# Mutating a nanobody against a bacterial GIY-YIG domain-containing protein

The target is a bacterial GIY-YIG domain-containing protein: MVESNWKLYMIRCGNGHLYTGVTTDIERRLKEHQAGGIKAAKFLRGKGPLALAYCENVGNRSEALKREIRVKKLSRQQKLLMIAEANA

The starting nanobody, numbered sequentially along its chain, is: QVKLEESGGGLVQAGGSLRLSCAASGSTSSINIAGWFRQAPGKEREFVADIFVRGGRTYYADSVKGRFTIYRDNYKNTVYLQMNSLKPEDTAVYYCNAISFRLAKEYWGQGTQVTVSS

Predicted complex (target, then binder):
């Protein structure tokens, strides 16, 4: 695994819910979630279509996990602001 | 579909400066983030800096904060990395990187060598 290539991302579900995660490989991870198998997050199963709404590079795994905790505690409105600024 | 070409690498003495360029071509309107990673000999590739294309917000690895500046020329679809106060530990191959949210794709350039002599 590449030590410093961790990303924080958010997925928009078909019902509009937002899912926050971390990964070293966004293309692979989104495909795993979209496939809906054992590698997909339980939260996302059956909630397609899934789209990558947000991504940011974080660095090492420790920092990515800390960032994930902080972002998961944000309100939906705060997460939507992050998405809007990244897609402006 | 997106091609990234780096330039501006070279040999420089410690304390010196270099500016790297990354020119993007192809379906560049889909790119949300562009940035730089580096890989020193025998080490894993590490994040250096990136910029959100439309919003302009930047992020830096702690090891380069205050010394490196990332910026973009919207006219030329080019991202720059201004590297000041260079140190021997900055010696690495520097790779341009881009991410498209819509396509969920990550793109890489071929790399440019930066060597900082003491």
């Amino acid at each position: 695994m590449v030590e410093s290539n961790w990303k924080l991302y958010m997925i928009r579900c078909g019902n509009g819910h937002l899912y926050t995660g971390v990964t070293t490989d966004i293309e692979r991870r989104l495909k795993e979630h979209q496939a809906g198998g054992i590698k997909a997050a339980k939260f996302l199963r059956g909630k397609g279509p899934l789209a990558l709404a947000y991504c940011e590079n974080v660095g090492n795994r420790s920092e990515a996990l800390k960032r994930e905790i902080r972002v998961k505690k944000l309100s939906r409105q705060q997460k939507l602001l992050m998405i809007a600024e990244a897609n402006a | 579909q997106v091609k990234l070409e780096e330039s501006g690498g070279g040999l420089v003495q410690a304390g010196g400066s270099l500016r790297l360029s990354c020119a993007a071509s192809g379906s560049t309107s889909s790119i949300n983030i562009a940035g730089w990673f580096r890989q020193a000999p025998g080490k894993e590739r590490e994040f250096v800096a990136d910029i959100f294309v439309r919003g302009g917000r930047t992020y830096y690895a702690d090891s380069v904060k205050g010394r490196f500046t990332i910026y973009r020329d919207n006219y030329k679809n080019t991202v720059y990395l201004q590297m000041n106060s260079l140190k021997p530990e900055d010696t690495a191959v520097y790779y341009c990187n881009a991410i498209s949210f819509r396509l969920a794709k990550e793109y890489w350039g071929q790399g440019t060598q930066v060597t900082v002599s003491s």

All structures and binding outcomes here are computed predictions, not assay results.

## Step 1: glutamate in place of Ile99

Ile99, in the binder's CDR3, rests against target Lys7. With glutamate there, predicted binding falls far below that of the starting sequence, which remains the working design. The variant has no reliable pose. Although an acid beside a lysine looks attractive, nonpolar packing probably matters more here.

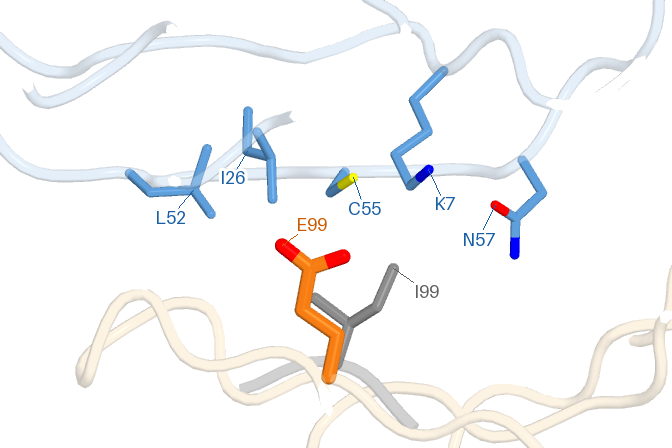
Glutamate (orange) in place of Ile99 (gray), overlaid on the earlier pose, with target Lys7, Ile26, Leu52, Cys55 and Asn57 in blue. Only one of the repeated predictions is pictured each time, with dashes for its possible hydrogen bonds; the text counts only contacts that most of the models share.

## Step 2: arginine in place of Phe52

Phe52 in CDR2 lies against target Tyr54 and Ala86. The arginine variant outperforms the working design in predicted binding and takes its place. Arg52 hydrogen bonds to target Tyr54 and the backbone of Cys55, suggesting that this strand rewards a long hydrogen bond donor over ring packing.

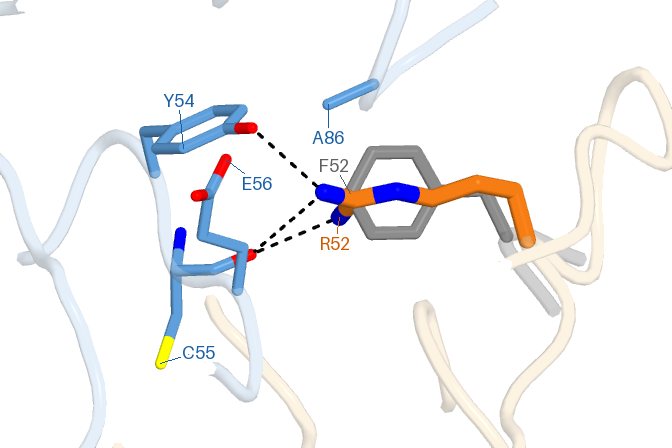
Arginine in place of Phe52, with target Tyr54, Cys55, Glu56 and Ala86.

## Step 3: tyrosine in place of Arg57

The binder's Arg57, also in CDR2, forms a salt bridge with target Glu85. The computed verdict on tyrosine is reduced binding, so arginine stays. Tyrosine finds no lasting partner, and binder Arg52 loses its bond to the target's Cys55 backbone. Either that loss or the missing charge pair could be responsible.

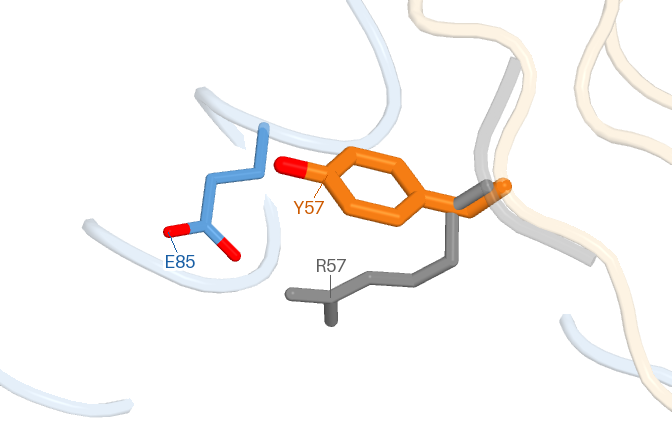
Tyrosine in place of Arg57, with target Glu85.

## Step 4: phenylalanine in place of Asp50

Asp50 in CDR2 hydrogen bonds to target Asn57. After mutation to phenylalanine, modelled binding is far worse than the working design's. No dependable complex emerges, but a bulky ring cannot make that bond and may crowd the site.

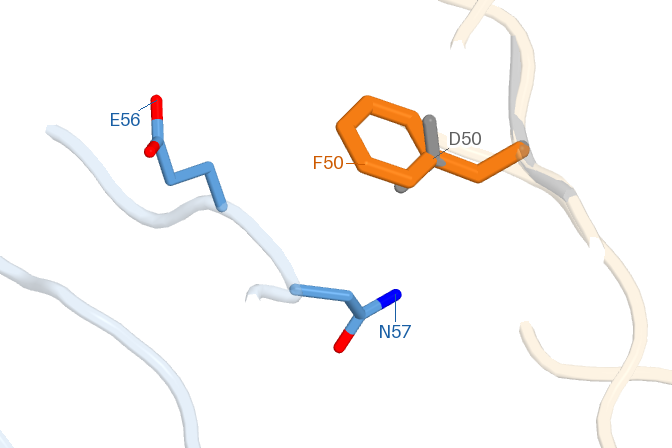
Phenylalanine in place of Asp50, with target Glu56 and Asn57.

## Step 5: asparagine in place of Ser100

Ser100 in CDR3 only grazes target Leu52. The expected effect of asparagine on affinity is strongly detrimental, and serine stays. Asn100 makes no persistent contact, while binder Arg54 gains packing against target Asn87. These contacts don't explain so large a drop.

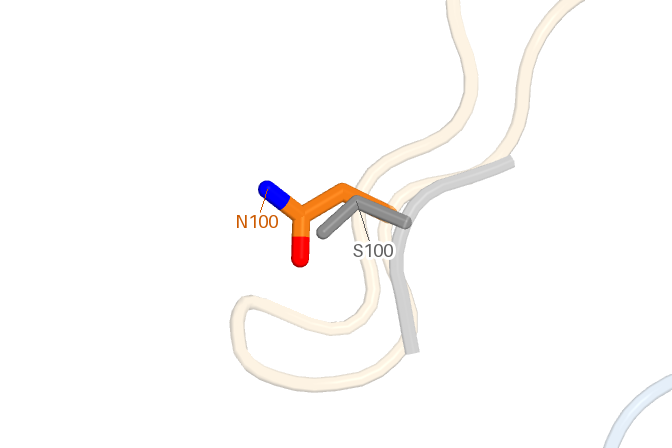
Asparagine in place of Ser100, with no target residue close enough to show.

## Step 6: tyrosine in place of Ile99

In the working design, Ile99 touches target Cys55 as well as Lys7. Putting tyrosine there sends predicted binding sharply down, and the mutation is dropped. The variant cannot be placed with confidence; perhaps the ring is too large for the space isoleucine fills.

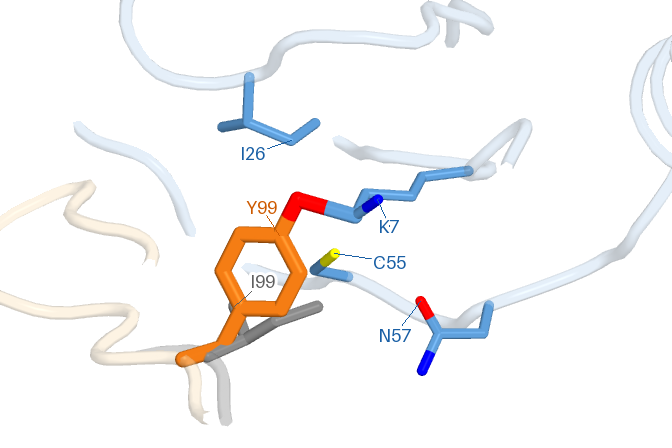
Tyrosine in place of Ile99, with target Lys7, Ile26, Cys55 and Asn57.

## Step 7: arginine in place of Asp50

This mutation reverses the charge of binder Asp50, the hydrogen bond partner of target Asn57. The variant's computed binding badly underperforms the working design's, so aspartate stays.

Arg50 forms a salt bridge with target Glu56 and bonds to the Asn57 backbone, and other contacts appear, including a salt bridge from binder Arg52 to target Glu85. However, Arg50 also sits near the target's positive Arg67. Meanwhile, binder Phe47 comes off target Asn57, Ile99 comes off Lys7, and Arg52 loses its Cys55 bond. Repulsion and disruption of the existing interface likely outweigh the gains.

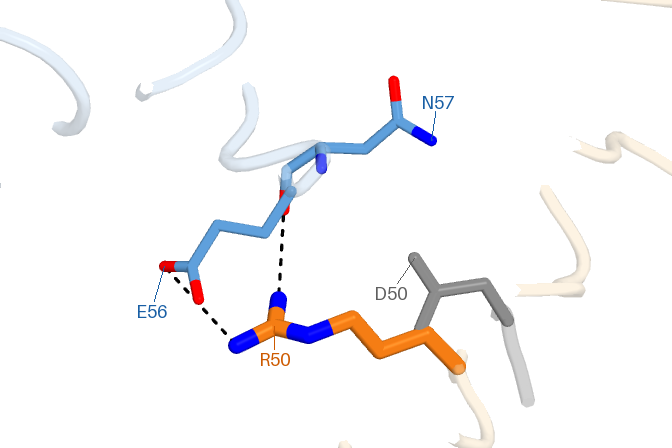
Arginine in place of Asp50, with target Glu56 and Asn57.

## Step 8: arginine in place of Ile99

Arginine now replaces the isoleucine that lies against target Lys7 and Cys55. The predicted verdict is greatly reduced binding, leaving the working design unchanged. Arg99 touches both residues and target Ile26, but brings positive charge close to Lys7, and binder Ala104 loses contact with target Leu52. Alongside the glutamate and tyrosine results, this suggests a site suited to a modestly sized nonpolar side chain.

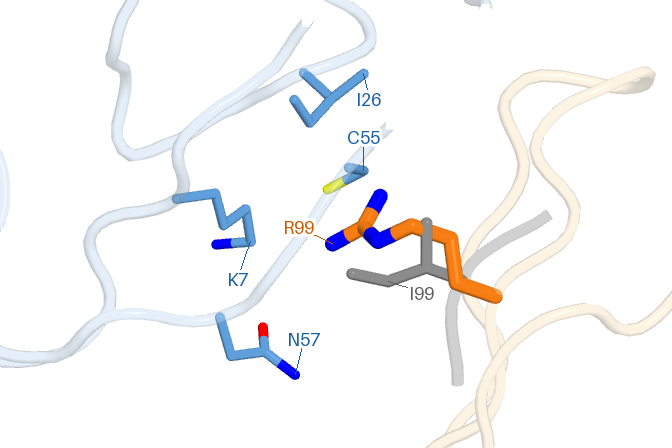
Arginine in place of Ile99, with target Lys7, Ile26, Cys55 and Asn57.

## Step 9: asparagine in place of Ala104

Ala104 in CDR3 sits against target Leu52. With asparagine, modelled binding is much worse than that of the working design, which keeps alanine. Asn104 touches target Leu30 and hydrogen bonds to the Leu52 backbone, while binder Ile33 picks up target Cys55. The contacts alone don't account for the loss, though burying a polar amide among leucines may be costly.

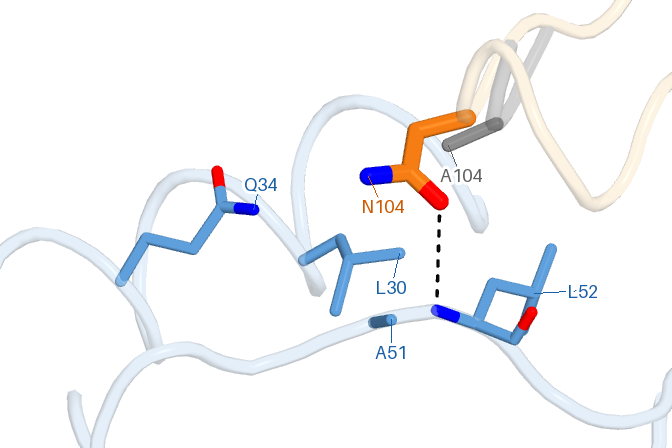
Asparagine in place of Ala104, with target Leu30, Gln34, Ala51 and Leu52.

## Step 10: arginine in place of Glu106

Glu106 in CDR3 lies against target Lys7 and forms a salt bridge with it. Arginine's predicted effect on affinity is severely detrimental, so it is discarded. There is no trustworthy pose to inspect, but repulsion from Lys7 is a plausible cause.

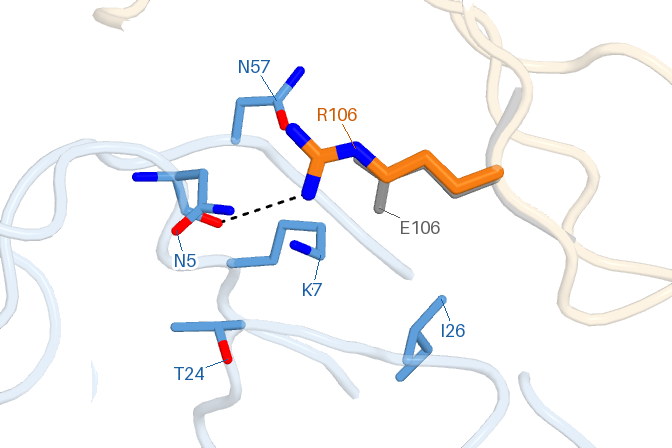
Arginine in place of Glu106, with target Asn5, Lys7, Thr24, Ile26 and Asn57.

## Step 11: isoleucine in place of Arg52

Binder Arg52 hydrogen bonds to target Tyr54 and the Cys55 backbone. With isoleucine, computed binding is far down on the working design, and arginine stays. The binding geometry becomes uncertain, probably because a short, branched hydrocarbon offers neither arginine's bonds nor the original phenylalanine's reach.

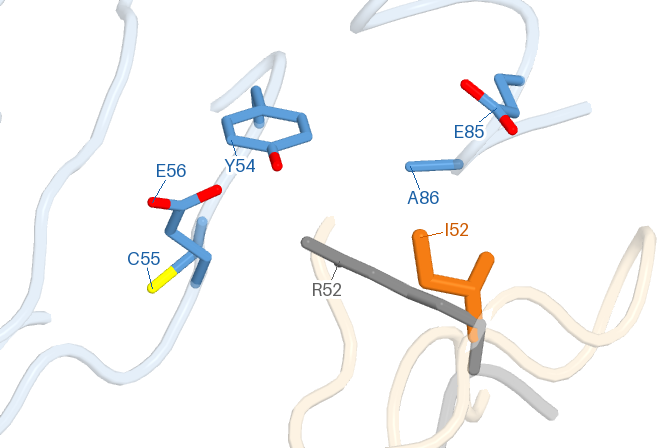
Isoleucine in place of Arg52, with target Tyr54, Cys55, Glu56, Glu85 and Ala86.

## Step 12: alanine in place of Glu106

Alanine removes the binder carboxylate that pairs with target Lys7. This variant's predicted binding roughly parallels the working design's, and it is not adopted. Ala106 just brushes target Ile26, while framework residues Glu44 and Arg45 gain hydrogen bonds to target Ser4. The salt bridge seems dispensable, or is offset by those gains, so arginine's penalty here probably comes from its charge or bulk.

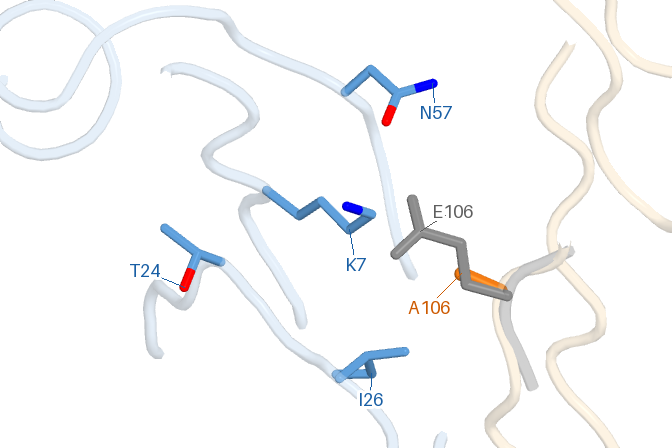
Alanine in place of Glu106, with target Lys7, Thr24, Ile26 and Asn57.

## Step 13: serine in place of Gly55

Gly55 in CDR2 has no consistent contact with the target. The modelled verdict on serine is improved binding, and it joins Arg52 in the working design. Ser55 hydrogen bonds to target Glu85, so the benefit likely comes from a small polar group reaching that helix without displacing other contacts.

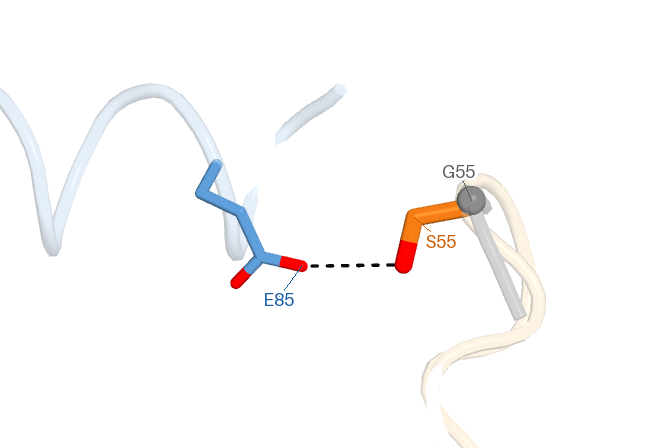
Serine in place of Gly55, with target Glu85.

## Step 14: isoleucine in place of Arg52, alongside Ser55

With Ser55 present, binder Arg52 still bonds to target Tyr54 and the Cys55 backbone. After mutation to isoleucine, binding is predicted to be far worse than that of the new working design. Again no convincing pose results, suggesting that Ser55 cannot cover for the arginine, which is retained.

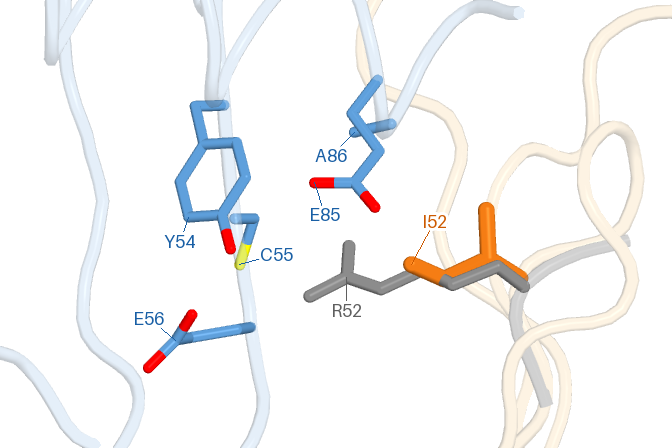
Isoleucine in place of Arg52, shown with target Tyr54, Cys55, Glu56, Glu85 and Ala86.

## Step 15: glycine in place of Arg52

Glycine removes the whole side chain that reaches target Tyr54 and Cys55. The expected effect on affinity is heavily detrimental, so the working design stands. The variant has no well-defined placement. Lost contacts are the likely cause, perhaps compounded by a more flexible CDR2.

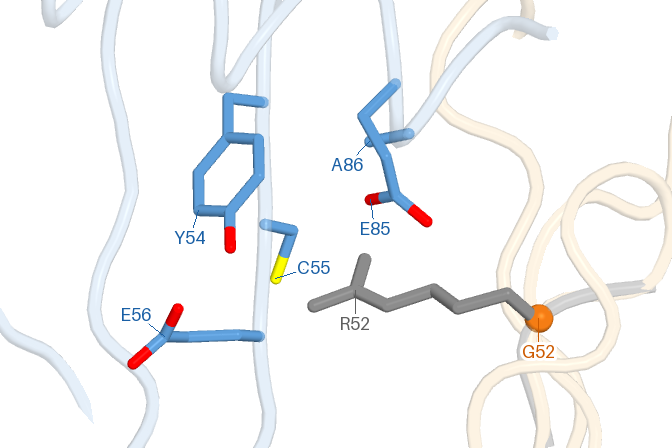
Glycine in place of Arg52, overlaid on the earlier pose, with target Tyr54, Cys55, Glu56, Glu85 and Ala86.

## Step 16: leucine in place of Phe101

Phe101 in CDR3 contacts the target's strand residues Leu52, Tyr54 and Cys55 and its helix residues Ala86 and Asn87. Leucine takes predicted binding far below the working design's, and phenylalanine stays. Leu101 keeps the strand contacts but misses the helix. Binder Ile99 also loses target Cys55, which binder Ile33 now touches. The larger ring seems necessary to span strand and helix.

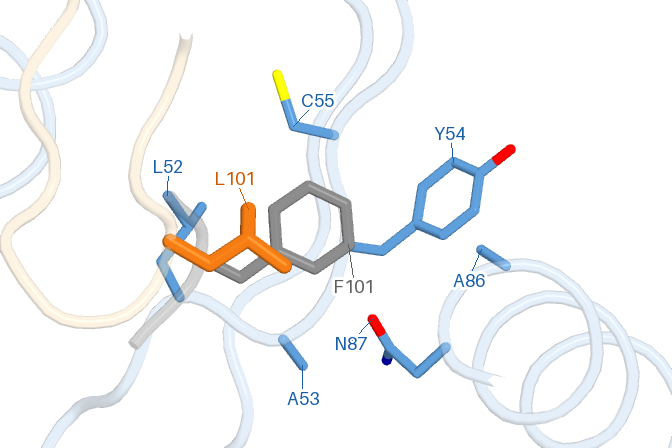
Leucine in place of Phe101, with target Leu52, Ala53, Tyr54, Cys55, Ala86 and Asn87.

## The resulting design and what the target wants

The best design carries arginine in place of Phe52 and serine in place of Gly55: QVKLEESGGGLVQAGGSLRLSCAASGSTSSINIAGWFRQAPGKEREFVADIRVRSGRTYYADSVKGRFTIYRDNYKNTVYLQMNSLKPEDTAVYYCNAISFRLAKEYWGQGTQVTVSS

Its predicted binding is far better than the starting nanobody's, and its interface is modelled with confidence.

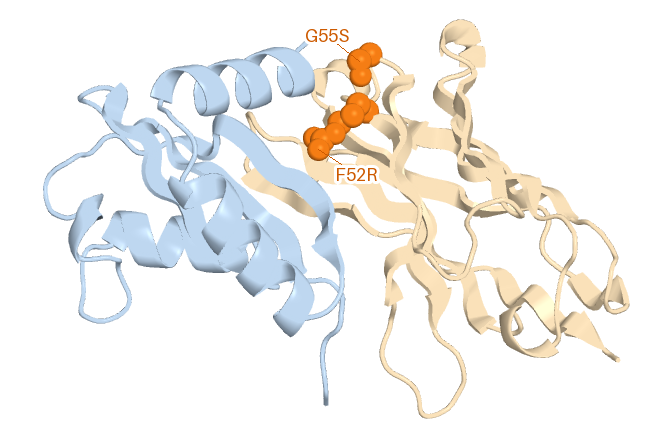
The final complex, with the target pale blue, the binder pale orange, and the mutated Arg52 and Ser55 side chains as orange spheres.

The predictions favor polar contacts from CDR2. They call for a long donor at binder position 52 for target Tyr54 and the Cys55 backbone, aspartate at 50 for target Asn57, and a small hydroxyl side chain at 55 for target Glu85. At binder position 57, arginine is preferred to tyrosine.

In CDR3, they favor closely fitted nonpolar packing: an aromatic ring at 101 bridging strand and helix, isoleucine at 99 against target Lys7 and Cys55, and alanine at 104 against target Leu52. Position 106 accepts glutamate or alanine. The salt bridge from binder Lys105 to target Glu27 and the framework contacts around target Ser4 and Asn57 are also present, but their importance is untested.

The predictions argue against arginine at binder positions 50, 99 and 106, rings at 50 and 99, glutamate at 99, asparagine at 100 and 104, and short side chains at 52 or 101. Extra contacts are a poor guide by themselves, especially when they come at the expense of existing ones.